Nanobody design against an Xre/MbcA/ParS-like antitoxin domain

A helical glutamate, set among leucines and a phenylalanine, marks this site on the Antitoxin Xre/MbcA/ParS-like toxin-binding domain-containing protein from a Burkholderiales bacterium. All structures and effects described here were computed, and none was measured experimentally.

Target sequence: MTQAAVLGGFAIGPSWASLAFQRGRQESPGKRRQAANAWMSAEEVAVLLLSGEFLDAGVAVPASFAPLAVESAVSSVRRWTQEGRIFAIHELYPRYQFDSRGRPYGAVERALEVLGSSEPFRVGNWFATPNARLKGRRPQELLASSPAEVLRVLEHSGAARPQSQAA

Starting nanobody: QVQLVESGGGLVQAGGSLRLSCTASGYTLSNSNVAWYRQAPGKERELVAAILVGDYISYADSVKGRFTISRDNTKNTVSLQMDSLKPEDTAVYYCNARRPFQPPSDNNNFWGQGTQVTVSS

Folding the sequences together gives this model.
Amino acid sequence: MTQAAVLGGFAIGPSWASLAFQRGRQESPGKRRQAANAWMSAEEVAVLLLSGEFLDAGVAVPASFAPLAVESAVSSVRRWTQEGRIFAIHELYPRYQFDSRGRPYGAVERALEVLGSSEPFRVGNWFATPNARLKGRRPQELLASSPAEVLRVLEHSGAARPQSQAA
Amino acid sequence: QVQLVESGGGLVQAGGSLRLSCTASGYTLSNSNVAWYRQAPGKERELVAAILVGDYISYADSVKGRFTISRDNTKNTVSLQMDSLKPEDTAVYYCNARRPFQPPSDNNNFWGQGTQVTVSS
């Protein structure tokens, strides 16, 4: 699991990190970016989605989900990828694309539309690169807290703007 | 166009039974979260029973052992069998269907018009 170099501060977390709650809470290095977020498999996203359904309904989350329920949620994740609503890099999904219930932010779909849905590395790089119009913060840090600001910066940049301007 | 229609409500003596049904048109219930809610006059709407994606079932504590939720995918129907009814069960009962894995919205969260259940002492 930890054999790969830590690329961009990501680490592929075990499936337990996708459960409705984490035992002992995952350590955060202060209030900084949480750049150590997991890259998630489609199944890990699916578990988060299923847990979110129970939480939204006010129902206790079961300790495990039946394979058919997981397959149903995985089908949604894969469909969203094919539709250009989310992206994967080497079959792993950056966690910042999803809210706490595993649902994708609309700003991700817009970024794929603007930057090219067949260009997941370009989209990932844009989200990971400090942006002067965000006062040096990375767009991925702001998806949950300030999605409108991310969208405004994205629309200002336009699809034709060279990637070298991202920093 | 999605419509949810509840049926089976009415007047019943305490200790009696009713079976509510919720049938959908324009939407398939087999892959959705379906719940029954109820609202008595002057009270907040409360969850009664839910059948979630994967056929996971949950009940409010006040109805456990007395109510049974079930899904019939061949009829696109979710039912609530209500046994051992009490006057406290008197309320308008609503069917709710929600598309899984999406935030609530008018396009993802559907409500029926409700059916009255009245339990006399």
């Amino acid at each position: 699991m930890t054999q790969a170099a830590v690329l961009g501060g990501f680490a592929i977390g075990p499936s337990w990190a996708s459960l409705a709650f984490q035992r002992g809470r995952q350590e955060s290095p202060g209030k900084r970016r949480q750049a150590a977020n997991a890259w998630m498999s489609a199944e890990e996203v699916a578990v988060l989605l299923l847990s979110g359904e129970f939480l939204d309904a006010g129902v206790a989350v079961p300790a495990s989900f039946a394979p058919l329920a997981v397959e149903s949620a995985v089908s949604s994740v894969r469909r969203w990828t094919q539709e250009g609503r989310i992206f994967a890099i080497h079959e792993l999904y950056p966690r910042y694309q999803f809210d706490s219930r595993g649902r994708p932010y609309g700003a991700v779909e817009r970024a794929l539309e603007v930057l090219g849905s067949s260009e997941p590395f370009r989209v990932g790089n844009w989200f990971a690169t400090p942006n002067a119009r965000l006062k040096g913060r990375r767009p991925q840090e702001l998806l949950a807290s300030s999605p409108a600001e991310v969208l405004r910066v994205l629309e200002h940049s336009g699809a034709a703007r060279p990637q070298s301007q991202a920093a | 166009q999605v419509q949810l229609v509840e049926s089976g409500g009415g007047l019943v003596q305490a200790g009696g039974s009713l079976r509510l049904s919720c049938t959908a048109s324009g939407y398939t219930l087999s892959n959705s979260n379906v719940a029954w809610y109820r609202q008595a006059p002057g009270k907040e709407r409360e969850l009664v029973a839910a059948i979630l994606v994967g056929d996971y079932i949950s009940y409010a504590d006040s109805v456990k052992g007395r109510f049974t939720i079930s899904r019939d995918n061949t009829k696109n129907t979710v039912s609530l069998q209500m046994d051992s009814l009490k006057p406290e069960d008197t309320a308008v009962y609503y069917c709710n269907a929600r598309r899984p894995f999406q935030p609530p919205s008018d396009n993802n969260n559907f409500w029926g018009q409700g059916t009255q259940v009245t339990v006399s002492s």

Numbering is sequential along each chain and follows no antibody scheme. At the start, the glutamate, target E53, was hydrogen-bonded to binder N33 in CDR1 and to the backbone of binder F101 in CDR3, while CDR2 lay against target F54, A57, V59 and P62.

Round 1. P100L with F101R, in CDR3, was predicted to be unfavorable for binding. F101 had rested against target L49, L50, E53, A73 and W80. Arginine formed a salt bridge with E53 but left L50 and W80, and binder N33 lost its hydrogen bond. L100 added packing on E53. The new polar contacts may not have repaid the lost nonpolar ones, though neither mutation was tested alone.

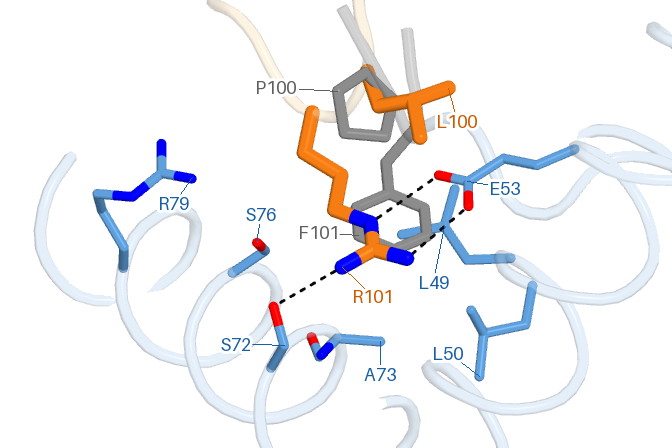
F101R and P100L near target L49, L50, E53 and S72, with old side chains gray, new ones orange and target residues blue. The close-ups each come from a single predicted structure, whose polar contacts are dashed; the text goes by what most predictions agree on, which may be fewer bonds.

Round 2. The F101Y variant was expected to be less able to bind. Tyrosine kept the phenylalanine's packing and added target S72 and S76, while binder Y56 lost contact with target F65 and the A66 backbone. The hydroxyl may have been costly to bury, but the local contacts did not explain the decline.

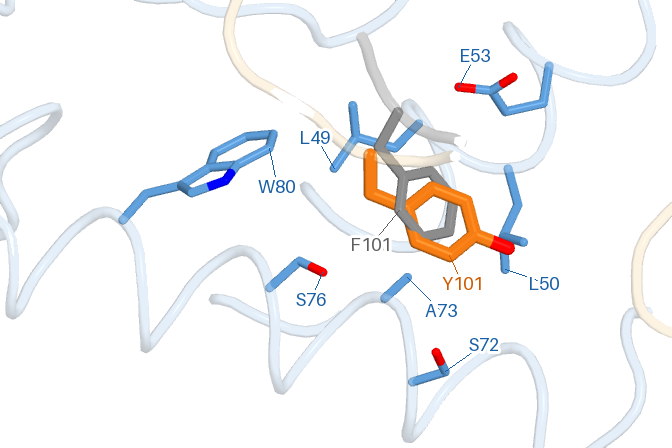
F101Y among target L49, L50, S72, S76 and W80.

Round 3. With V53D in CDR2 and F101S, predicted affinity fell sharply, and no reliable complex emerged. Binder V53 had grazed target L50 and S72. Placing a charge there while replacing the F101 ring with a small polar group plausibly disrupted a largely nonpolar contact.

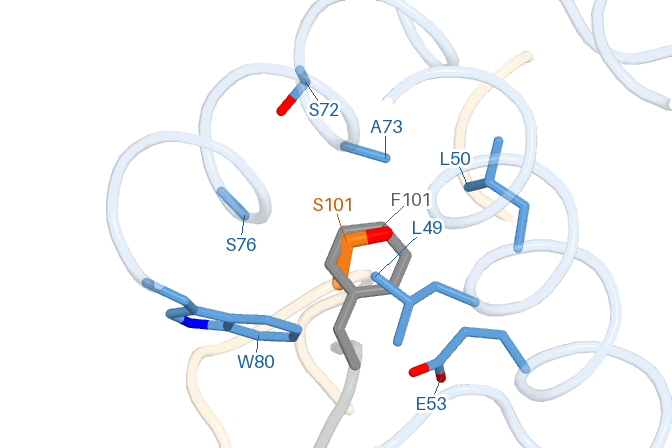
F101S with target L49, L50, E53, A73 and W80.

Round 4. D55E in CDR2 with P103Y in CDR3 was predicted to be favorable. Binder position 55 had no stable target contact before or after. Proline had only brushed target R103, whereas tyrosine lay against target W80, R85, P104 and E109. The ring's longer reach was the likelier source of the gain, although it was not isolated. Both mutations entered the working design.

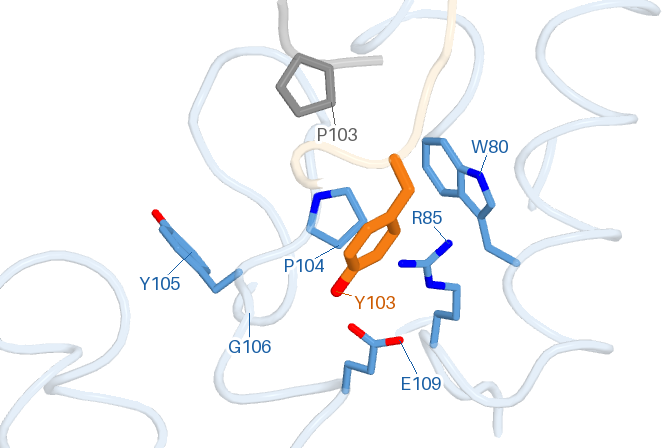
P103Y near target W80, R85, P104 and E109, with the old binder superimposed on the new pose.

Round 5. The variant with Y56F in CDR2 and Q102F in CDR3 was expected to bind less well. F56 kept target F54 and P62 and added V59 but, lacking a hydroxyl, lost the hydrogen bonds to the S64 and A66 backbone. F102, like glutamine, only skimmed target W80, and binder R98 came near the like-charged target R103. Either mutation could have been responsible.

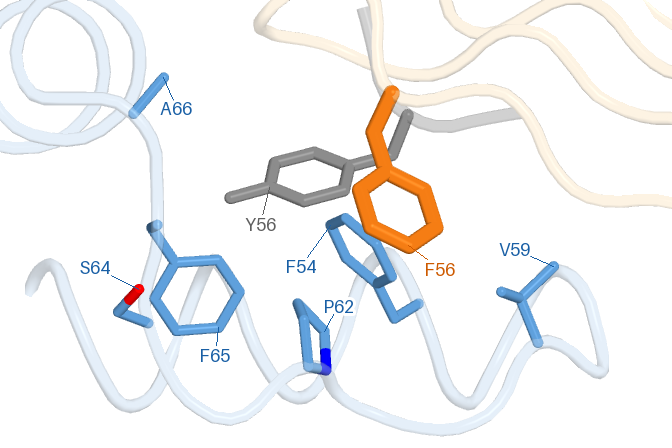
Y56F beside target F54, V59, P62, S64 and A66.

Round 6. With F101L, predicted affinity stayed about where it was. Leucine retained target L49, L50, S72 and A73 and the backbone hydrogen bonds to E53 and S76, but no longer packed against E53. Elsewhere, hydrogen bonds were both gained and lost. A smaller hydrophobic side chain apparently sufficed in this setting, but the working design kept F101.

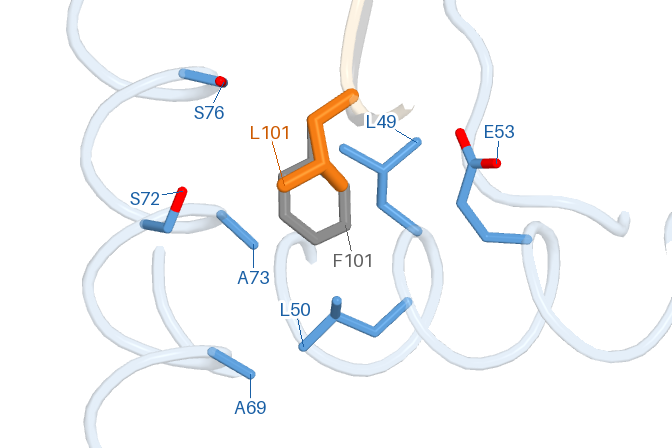
F101L among target L49, L50, E53, S72 and A73.

Round 7. Q102F alone was computed to be unfavorable. The ring made no more of target W80 than glutamine had, and binder Y56 lost its hydrogen bond to the target A66 backbone. This mutation could therefore have accounted for the decline in round 5, leaving the effect of Y56F unresolved.

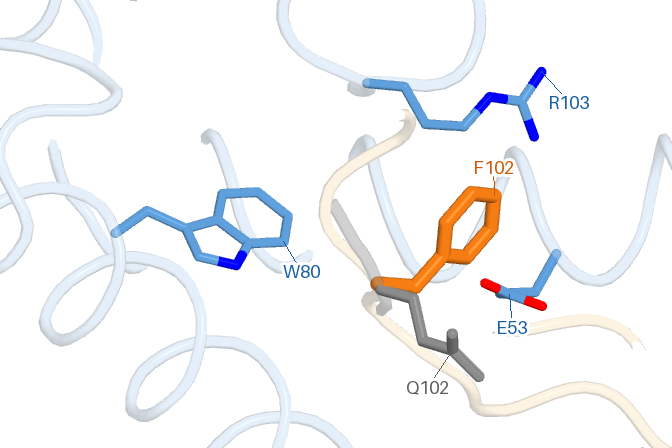
Q102F near target E53, W80 and R103.

Round 8. The F101G variant was expected to be less able to bind. Glycine preserved the backbone hydrogen bonds to target E53 and S76 but gave up all the ring's packing, and binder N33 and P100 also let go of E53. Backbone bonding apparently could not replace a side chain between the target's leucines and A73.

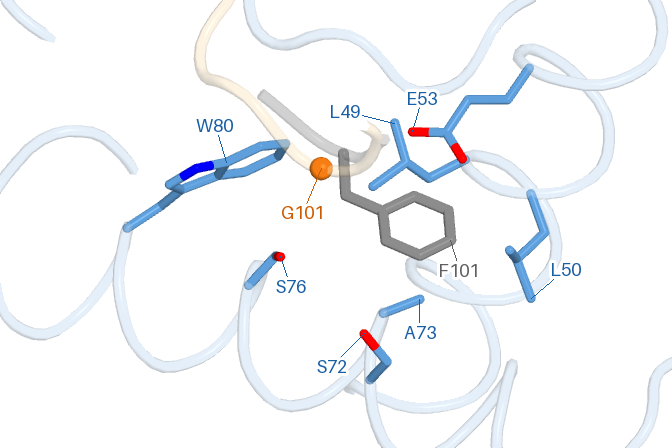
F101G with target L49, L50, E53, A73 and S76.

Round 9. With R98H and Y103W, both in CDR3, predicted affinity rose. Histidine replaced the salt bridge to target E53 with a hydrogen bond. Tryptophan kept the tyrosine's partners and reached target I86, while binder S105 and D106 lost their polar links to target R85. The broader ring may have outweighed those losses, but the credit could not be divided. Both mutations were carried forward.

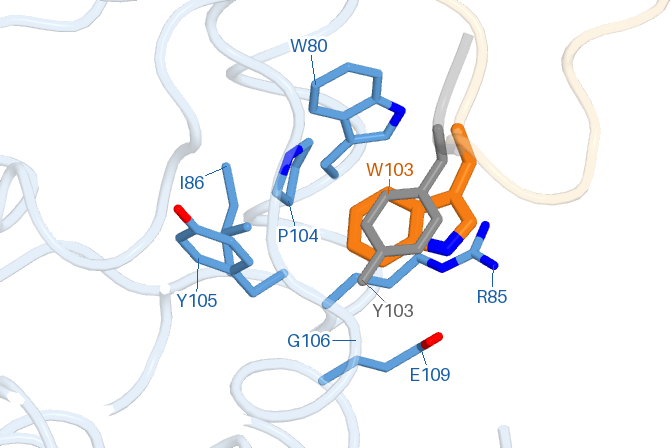
Y103W against target W80, R85, I86, P104 and E109.

Round 10. F101L, now on the updated working design, was predicted to be strongly unfavorable. Leucine again lost packing on target E53, and this time also lost L50, which it had held in round 6. That difference may not explain so large a drop, but tolerance of leucine evidently depended on the rest of the binder.

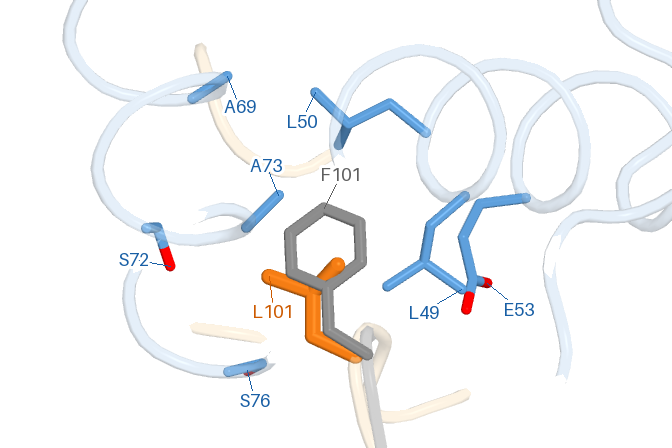
F101L near target L49, L50, E53, S72 and A73.

Round 11. The variant with S58R in CDR2 and P104L in CDR3 was expected to be far less able to bind, and could not be placed with confidence. Binder S58 had touched target V59, and binder P104 had rested on the target's own P104. A long charged side chain beside valine, or the loss of proline's restraint on CDR3, could have been the cause.

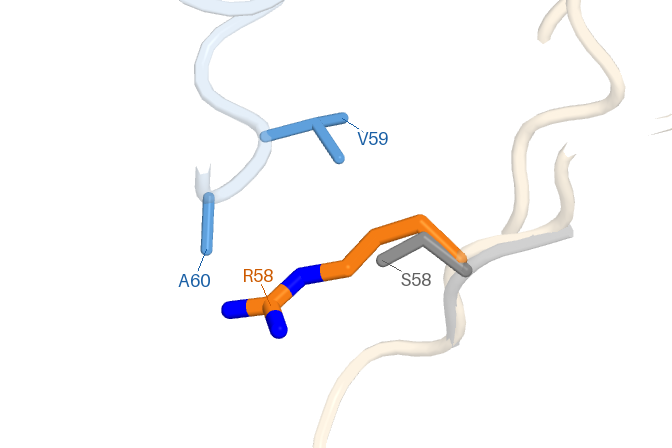
S58R near target V59 and A60, with the variant superimposed on the earlier design's pose.

Round 12. With S58P, computed affinity rose. Proline packed against target V59 as serine had, so no new partner explained the gain. Its nonpolar ring may have suited valine better or stiffened the end of CDR2. It joined the working design.

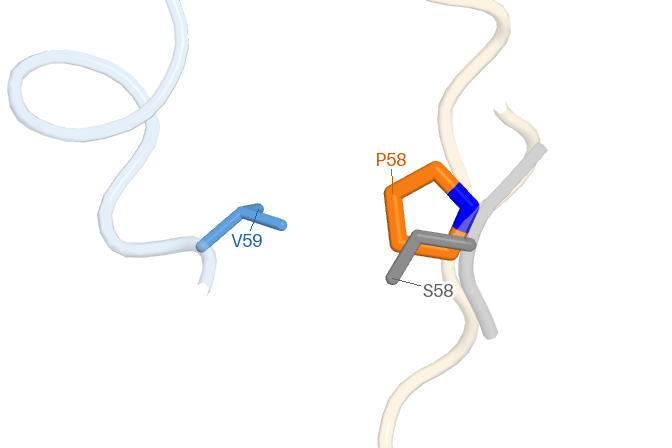
S58P beside target V59.

Round 13. Y56I with P100H was predicted to be highly unfavorable, yielding no dependable pose. Binder Y56 had spanned target F54 and P62, and binder P100 had packed against E53. Losing either the flat aromatic face or the proline's constraint on CDR3 might have undone the fit.

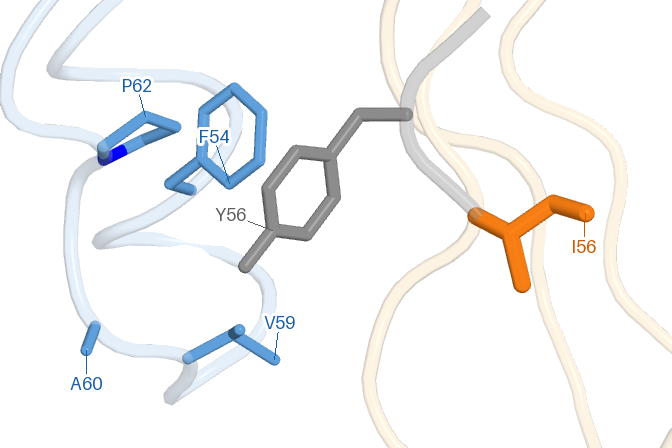
Y56I with target F54, V59, A60 and P62.

Round 14. The L52K variant, in CDR2, was expected to be much less able to bind. Leucine had covered target F54, A57 and V59, whereas lysine kept only F54. This single mutation suggested that the patch needed a branched hydrophobic side chain and accommodated a charge poorly.

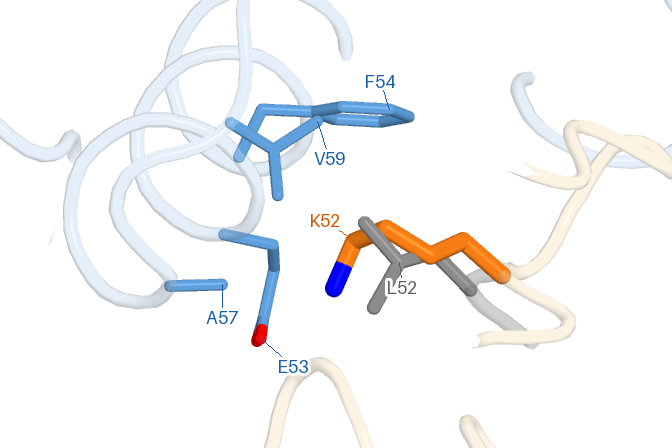
L52K near target F54, A57 and V59.

Round 15. With G54Y and Y56Q in CDR2, predicted affinity fell steeply. Where glycine had made only marginal contact, Y54 packed against target L68 and A69, but Q56 lost target P62. Binder L52 also left target V59, and binder V53 left L50 and A69. The added bulk may have displaced the loop, or glutamine may have failed to anchor it.

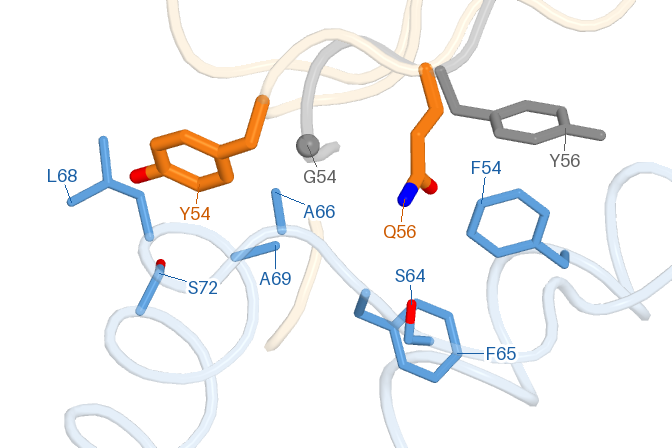
G54Y and Y56Q near target F54, A66, L68 and A69.

Round 16. F101T with Q102L was computed to be very unfavorable. Threonine kept only packing on target A73 and the backbone hydrogen bond to S76, and L102 scarcely met target W80. Binder L52 also lost target A57 and V59. The short polar side chain at 101 probably left too much space unfilled, though Q102L may have contributed.

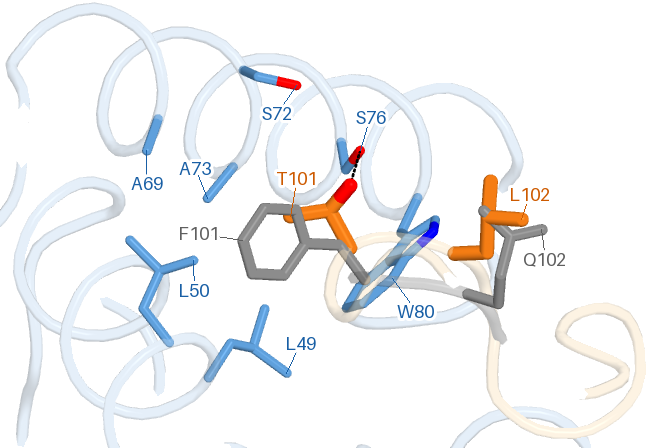
F101T and Q102L near target L49, L50, A73, S76 and W80.

The best design came from round 12. It carried D55E, S58P, R98H and P103W relative to the start and was predicted to bind far better, with a confidently modelled interface.

Final nanobody: QVQLVESGGGLVQAGGSLRLSCTASGYTLSNSNVAWYRQAPGKERELVAAILVGEYIPYADSVKGRFTISRDNTKNTVSLQMDSLKPEDTAVYYCNAHRPFQWPSDNNNFWGQGTQVTVSS

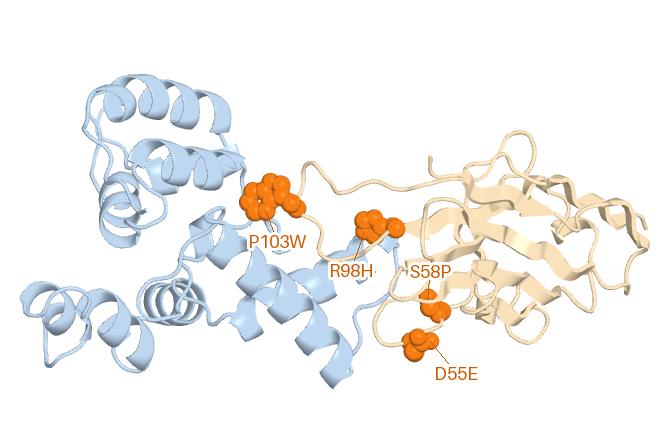
The final complex, with the target pale blue, the binder pale orange and side chains that differ from the start as orange spheres.

The predictions favored hydrophobic packing around a hydrogen-bonded target E53, which was served by binder N33, H98 and the backbone of residue 101. Phenylalanine was the most dependable side chain at 101, against target L49, L50, S72 and A73. The best designs placed a large aromatic at binder 103, finally tryptophan, against target W80, R85, I86, P104 and E109. In CDR2, the models favored leucine at 52 over target F54, A57 and V59, and proline at 58 beside V59. They also supported keeping V53 and Y56, although these were only changed in pairs.

The predictions argued against lysine at binder 52, phenylalanine at 102, and glycine or tyrosine at 101, where leucine was unreliable. Charged or small polar residues at 101, bulk at 54 and replacement of the prolines at 100 and 104 appeared only in paired mutations that fared worse, and so warranted caution.